The starting design is a 112-residue nanobody set against a largely helical surface of LfgN, a protein from Photobacterium.

Target sequence: MSQKSISIIKRFIQDIHNDLSDYQQLYQLLKVQHYNMLHRNGDKLTAMAEPHQHLLQQLQLRAEQRTRLLNQLGMDSSPDSINRLIAALPSQYRHPVSGKWQKLKELVHTCMAQNERNSRLLMMQQDILTQVLHPDNDATYQPA

Starting nanobody: EVQLVESGGGLVQAGGSLRLSCVASGITISGRIMAWYRQPPGNERDWVATILPIGTIYADSVKGRFTVSRDNAKNTLYLQMNSLEPEDTATYYCWDEPDNIWGQGTLVTVSS

Predicted starting complex, target first:
């Protein structure tokens, strides 16, 4: 294994660690966002927007960097390529990195699920506001 | 069991300073989103500040006067309150916001 390949592999492993940290932060932020949407704390939601956007930008840049690192090894960023890379690691890294990668995939799915819950909550709150701003009682006049 | 215990409240004259502490047990506060809230007498709880790993945000009424910090080794969240005004009189609560865990509160009274 070349010195260049070893260097790229070490950066890839650090990249997984950084993503785990940032996605854990994203999950916390999404839960906090959900709570404040439920309680209609608009000022706090507005204040959270900039930290939220910075975290998303950080994750996006790291994903682009990870794709560059894999491309330098002649690989794409597909799940199959990453699994093959991990399986080919020196034995001292193989199990720890595989565990962190699995945890990262689970955390990403958890964040996606929470983001979908937040999106649905926002849509429900807008629908209620529309009914209040257009206060007709069509449901009472439309029994059929 | 997770507990948050606030301390450092008391009586202070307007213009004075206080430092509140929130000691956590059963959780590690490093990397967690934590908040300070306050409840003025006879009123609803108001947001004061939220500390995130990537920065701290403050309500407009306290910005520039209050500072949140944490000491990960002591598992403790702090609220430094400067230039206190009578309107800052409230019970102050520490909050683990993602898991909805509140402390019992510490009373701050600012006399004119």
């Amino acid at each position: 294994m070349s010195q260049k390949s070893i260097s790229i592999i070490k950066r890839f492993i650090q990249d997984i660690h950084n993503d785990l940290s940032d996605y854990q932060q994203l999950y916390q932020l999404l839960k906090v966002q959900h709570y404040n949407m439920l309680h209609r704390n608009g000022d706090k939601l507005t204040a959270m927007a900039e930290p939220h956007q910075h975290l998303l930008q950080q994750l996006q840049l790291r994903a682009e960097q990870r794709t560059r690192l894999l491309n330098q090894l002649g690989m794409d960023s597909s799940p199959d390529s990453i699994n093959r890379l991990i399986a080919a690691l020196p034995s001292q890294y193989r199990h720890p990195v595989s565990g962190k990668w699995q945890k990262l995939k689970e955390l990403v799915h958890t964040c996606m699920a929470q983001n979908e819950r937040n999106s649905r909550l926002l849509m429900m709150q807008q629908d209620i506001l529309t009914q209040v701003l257009h206060p007709d009682n069509d449901a009472t006049y439309q029994p059929a | 069991e997770v507990q948050l215990v606030e301390s450092g409240g008391g009586l202070v004259q307007a213009g004075g300073s206080l430092r509140l502490s929130c000691v956590a047990s059963g959780i590690t506060i490093s990397g967690r989103i934590m908040a300070w809230y306050r409840q003025p007498p006879g009123n609803e709880r108001d947001w004061v500040a939220t500390i995130l790993p990537i920065g701290t945000i403050y309500a407009d009424s306290v910005k520039g006067r209050f500072t949140v910090s944490r000491d990960n080794a002591k598992n403790t969240l702090y609220l430094q309150m400067n230039s206190l005004e009578p309107e800052d009189t409230a019970t102050y609560y520490c909050w683990d916001e993602p898991d909805n865990i509140w402390g019992q509160g510490t009373l701050v009274t600012v006399s004119s």

Residues are numbered sequentially along each chain, not by an antibody convention. All structures and outcomes are computed rather than measured, with changes in binding reflecting how a structure prediction model rates each interface.

In CDR1, Gly31 and Ile33 make backbone hydrogen bonds to target Gln28, and Ile33 also lies against target Leu29 and Val32. CDR2 spreads Leu52, Pro53, Ile54 and Ile57 over target Gln25, Leu29, Ala47, Met48 and Pro51. In CDR3, Trp95 meets target Tyr35, Pro98 covers target Gln28 and Val32, and Asp99 pairs with target Lys31. The binder's Tyr37, Trp47, Thr50 and Glu97 converge on target Lys44.

## Thr50 to Val

Changing Thr50 to Val brings no real change in predicted affinity. The CDR2 threonine hydrogen-bonds to target Lys44, whereas valine, similar in shape but without the hydroxyl, rests against target Lys44 and Met48. The nonpolar contact may make up for the lost bond. The starting design remains the parent, the best design so far and the one to which new mutations are applied.

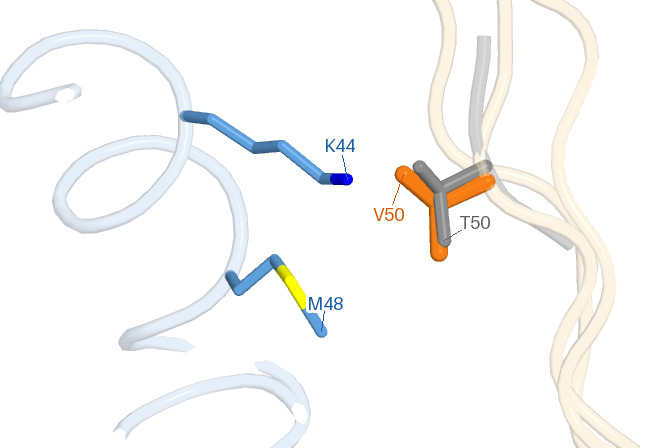
Thr50 to Val, with the old side chain in gray, the new one in orange, and target Lys44 and Met48 in blue. These views use one predicted model apiece and draw its polar contacts as dashes; a bond that most other predictions lack is treated as absent in the text.

## Glu97 to Gln

In the Glu97 to Gln mutant, modelled binding is greatly diminished. The parent's CDR3 glutamate touches target Val32, hydrogen-bonds to target Asn36 and forms a salt bridge with target Lys44. The variant cannot be placed reliably, so its contacts are unknown. Since glutamine keeps the size and removes the charge, the loss of the salt bridge is a likely cause. Glu97 stays.

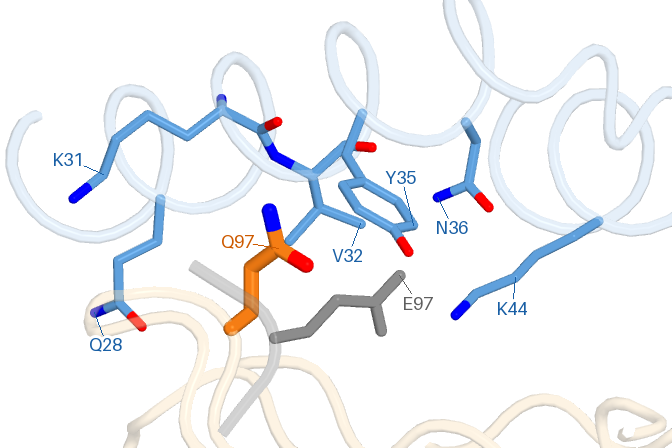
Glu97 to Gln, laid onto the parent's pose near target Val32, Asn36 and Lys44.

## Arg32 to Ser, Ile57 to Leu and Asp99 to Glu

For the design combining Arg32 to Ser, Ile57 to Leu and Asp99 to Glu, predicted affinity declines. In the parent, Arg32 grazes target Gln28, Ile57 sits on target Ala47 and Met48, and Asp99 pairs with target Lys31. The mutations remove a positive charge, move a side-chain branch and lengthen an acid. The resulting pose is uncertain and the loss cannot be assigned to any one of them. None is kept.

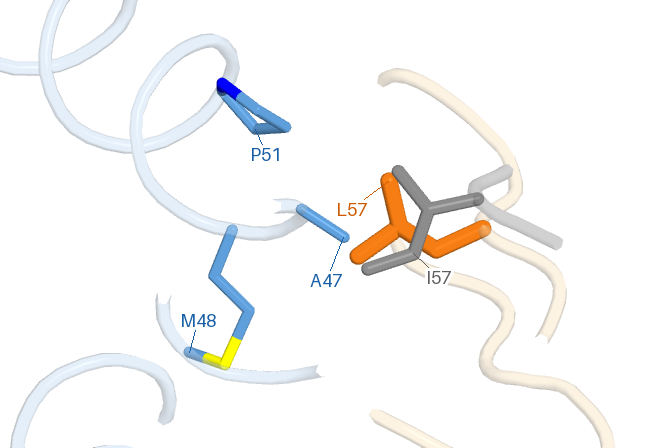
Ile57 to Leu, with target Ala47, Met48 and Pro51.

## Ala35 to Gln

The binder bearing Ala35 to Gln is expected to hold the target far less well than the parent. Its small alanine only just reaches target Lys44, and the glutamine variant yields no dependable pose. A longer side chain may crowd the binder residues gathered around that lysine. Alanine is retained.

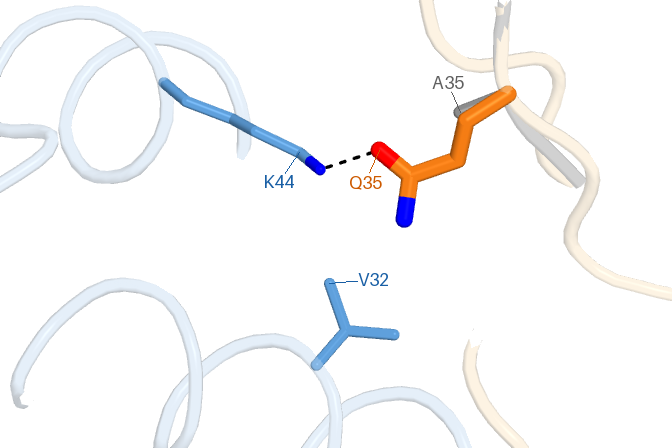
Ala35 to Gln, with target Val32 and Lys44.

## Gly31 to Ile

Gly31 to Ile is predicted to leave the nanobody binding about as tightly as before. Both residues make the same backbone hydrogen bond to target Gln28, and the added side chain finds no contact of its own. The position appears to act through its main chain, and the parent keeps glycine.

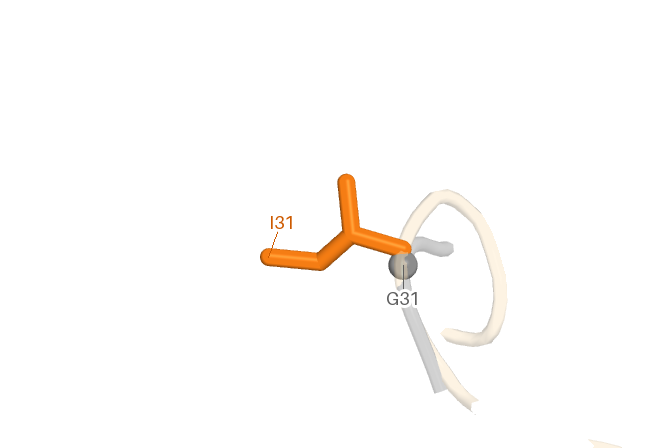
Gly31 to Ile, with no target residue near enough to be drawn.

## Gly31 to Asp, Glu97 to Phe and Pro98 to Gln

The computed verdict on Gly31 to Asp, Glu97 to Phe and Pro98 to Gln together is a large loss in affinity. In the parent, these positions supply a backbone bond to target Gln28, polar links to target Asn36 and Lys44, and packing against target Gln28 and Val32. No trustworthy pose emerges for the variant. Losing the acid at binder position 97 could be enough, as the glutamine design suggests, but the other mutations may contribute. All three are discarded.

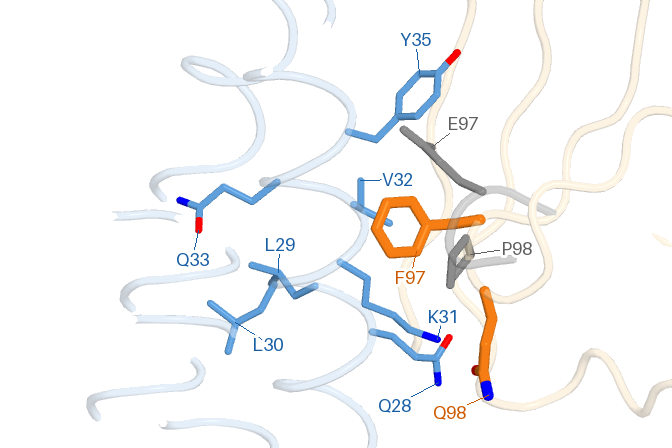
Glu97 to Phe and Pro98 to Gln, laid onto the parent's pose near target Gln28, Lys31, Val32 and Tyr35.

## Ile57 to Val

Ile57 to Val gives a gain in predicted affinity. Isoleucine lies against target Ala47 and Met48, while valine, one carbon smaller, keeps the Ala47 contact and exchanges Met48 for target Pro51. The shorter branched side chain may settle more comfortably on this nonpolar stretch of helix. This design becomes the parent.

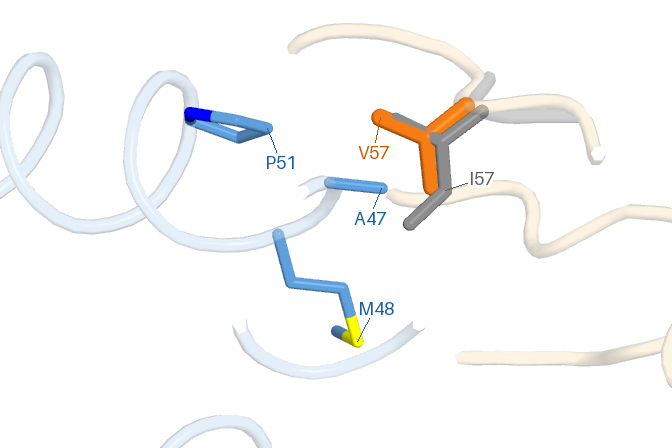
Ile57 to Val, with target Ala47, Met48 and Pro51.

## Trp95 to Phe

In the Trp95 to Phe mutant, modelled binding is greatly enhanced. Either ring meets target Tyr35, so the differences in contact lie elsewhere. Binder Asn100 now also reaches target Tyr35, Thr50 touches target Met48, and Pro98 gains a backbone hydrogen bond to target Lys31. In exchange, Val57 leaves target Ala47, Glu97 loses its bond to target Asn36, and Pro98 parts from target Val32. The smaller ring plausibly lets CDR3 reseat while preserving the aromatic contact. Phe95 joins Val57 in the parent.

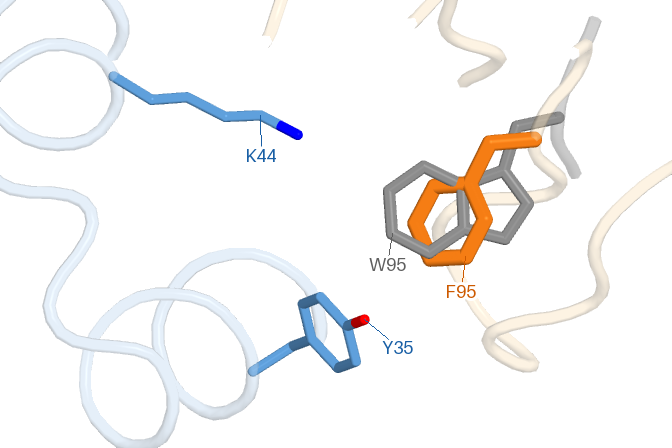
Trp95 to Phe, with target Tyr35 and Lys44.

## Arg32 to Glu

For the Arg32 to Glu variant, computed affinity falls. Glutamate makes a hydrogen bond to target Gln28, which arginine only brushes, and Val57 regains target Ala47. However, binder Gly31 and Ile33 lose their backbone bonds to target Gln28, as does Pro98 to target Lys31. The new side-chain bond seems to come at the expense of more useful main-chain ones. Arg32 stays.

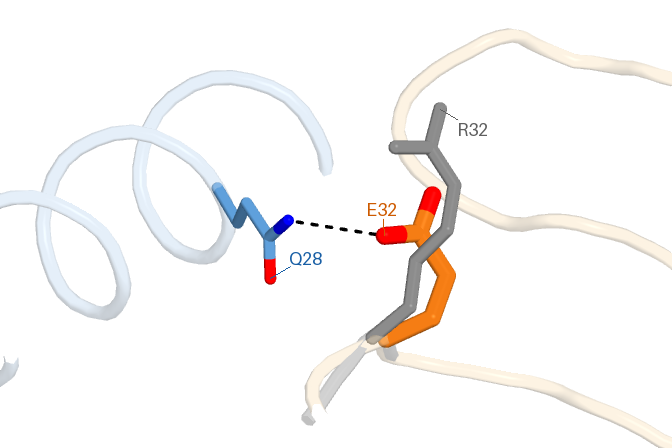
Arg32 to Glu, with target Gln28.

## Arg32 to Ile

The binder bearing Arg32 to Ile is expected to hold the target about as well as the parent. Like arginine, isoleucine makes only glancing contact with target Gln28. The Pro98 backbone bond and the Asp99 salt bridge to target Lys31 both disappear, and the contacts do not explain why this costs so little. The parent is unchanged.

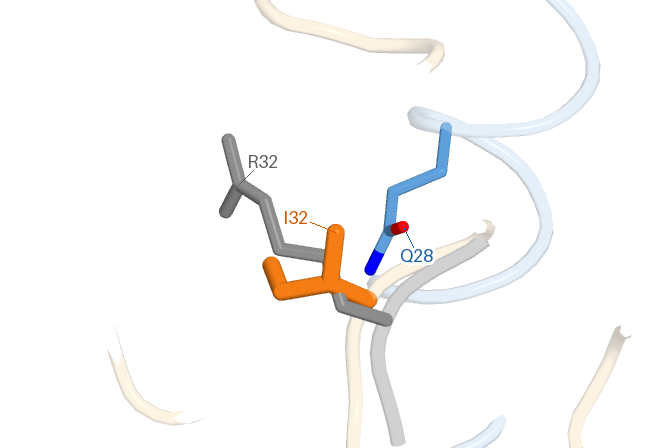
Arg32 to Ile, with target Gln28.

## Pro98 to Trp

Pro98 to Trp is predicted to leave the nanobody binding far less tightly. Tryptophan keeps proline's contact with target Gln28 and extends to target Tyr27, but lacks its backbone bond to target Lys31. Elsewhere, Asp99 separates from that lysine, Gly31 from target Gln28 and Leu52 from target Met48, although Trp47 and Val57 pick up target Asp43 and Ala47, respectively. Such scattered changes suggest that the bulky ring shifts the binder's seating. The mutation is dropped.

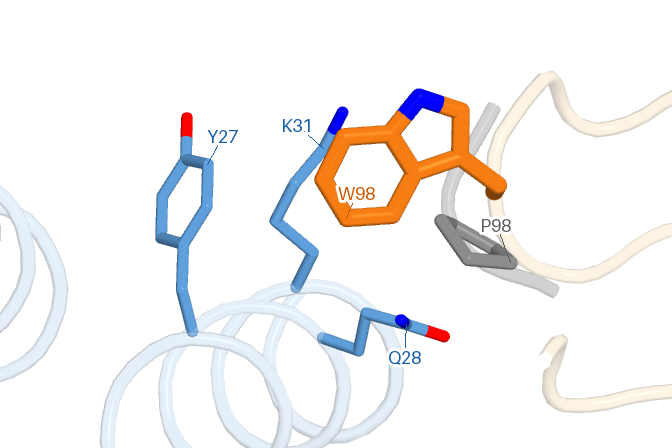
Pro98 to Trp, with target Tyr27, Gln28 and Lys31.

## Ala35 to Glu

The prediction for Ala35 to Glu is a large loss in affinity. Alanine lies just within reach of target Lys44, so an acid here could in principle form an ion pair, yet the variant has no well-defined placement. As with glutamine, lack of room is a reasonable inference. Alanine remains.

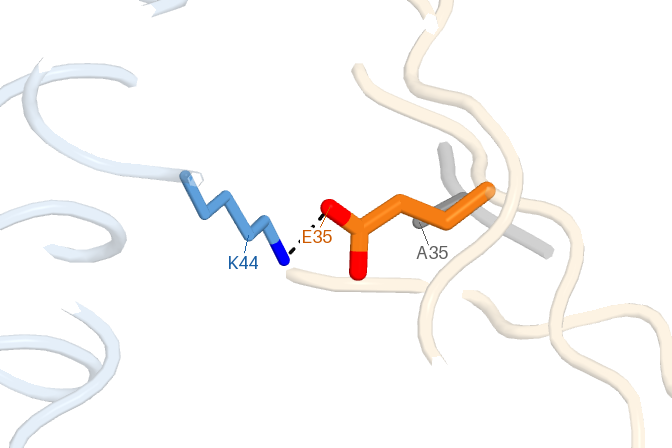
Ala35 to Glu, with target Lys44.

## Ala35 to Asp

Ala35 to Asp produces a steep drop in predicted affinity. This shorter acid does turn alanine's marginal contact with target Lys44 into a salt bridge, and Trp47 and Val57 gain target Asp43 and Ala47. But target Gln28 loses its backbone bonds from binder Gly31 and Ile33, along with its packing against Pro98. All three larger residues fare badly at binder position 35, which suggests that space matters more here than complementary charge. The parent stands.

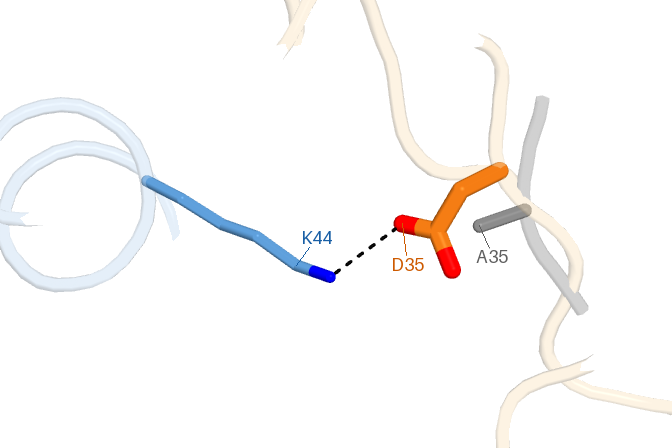
Ala35 to Asp, with target Lys44.

## Pro53 to Arg, Glu97 to Asp and Pro98 to Val

In the mutant carrying Pro53 to Arg, Glu97 to Asp and Pro98 to Val, modelled binding is enhanced. Where Pro53 simply leans on target Gln25, arginine makes a backbone hydrogen bond to it, a hydrogen bond to target Ser21 and a salt bridge with target Asp22. Asp97, though shorter than glutamate, still touches target Val32 and pairs with target Lys44. Val98 preserves proline's contact with target Gln28 and its backbone bond to target Lys31, and also packs against that lysine.

Elsewhere, Val57 recovers target Ala47 and Gly31 loses its bond to target Gln28. The arginine's polar network is an attractive explanation, but no design separates the three mutations. They pass together into the new parent.

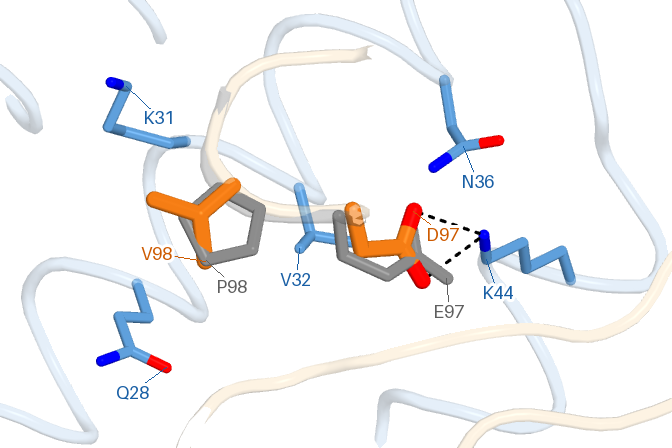
Glu97 to Asp and Pro98 to Val, with target Gln28, Lys31, Val32, Asn36 and Lys44.

## Gly31 to Gln

For the Gly31 to Gln variant, predicted affinity holds steady. In this parent, the backbone of Gly31 hydrogen-bonds to target Gln25, and glutamine does the same. As with isoleucine, the side chain appears to add nothing, and glycine is kept.

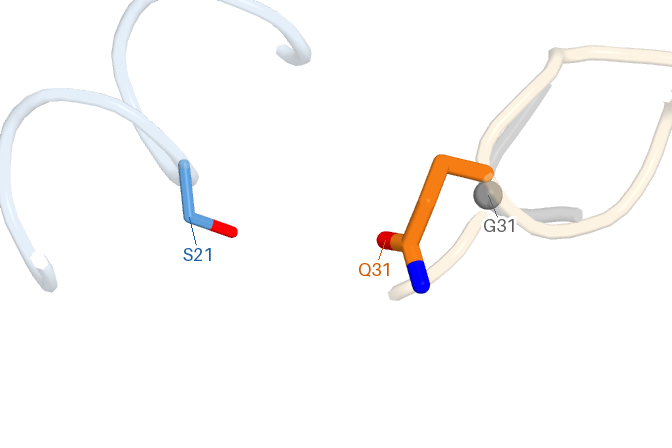
Gly31 to Gln, with target Ser21.

## The resulting design and what the target favors

The best design overall: EVQLVESGGGLVQAGGSLRLSCVASGITISGRIMAWYRQPPGNERDWVATILRIGTVYADSVKGRFTVSRDNAKNTLYLQMNSLEPEDTATYYCFDDVDNIWGQGTLVTVSS

It carries Pro53 to Arg, Ile57 to Val, Trp95 to Phe, Glu97 to Asp and Pro98 to Val. Its interface is modelled with confidence, and it is predicted to bind far better than the starting nanobody.

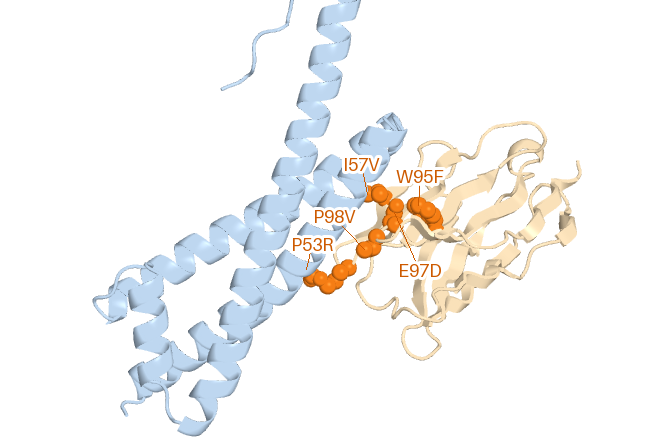
The final complex, with the target in pale blue, the binder in pale orange and the side chains that differ from the start as orange spheres.

The predictions favor a binder that meets target Lys44 with an acid at position 97, supported by framework Tyr37 and Trp47, and that keeps Ile33 against target Gln28, Leu29 and Val32 with its backbone bond intact. At two packing sites they prefer the smaller side chain: phenylalanine at 95 against target Tyr35, and valine at 57, which joins Thr50, Leu52 and Ile54 over target Ala47, Met48 and Pro51. Arginine at 53, facing target Asp22, is favored in combination with Asp97 and Val98. Asp99 complements target Lys31, though one design loses that pairing without evident cost.

Binder position 31 tolerates larger side chains, position 50 accepts valine, and position 32 accepts isoleucine. The changes to avoid are removing the charge at 97, enlarging Ala35, placing a bulky ring at 98 and introducing glutamate at 32. On this surface, a new polar contact is predicted to be a poor trade when it comes with the loss of both CDR1 backbone bonds to target Gln28.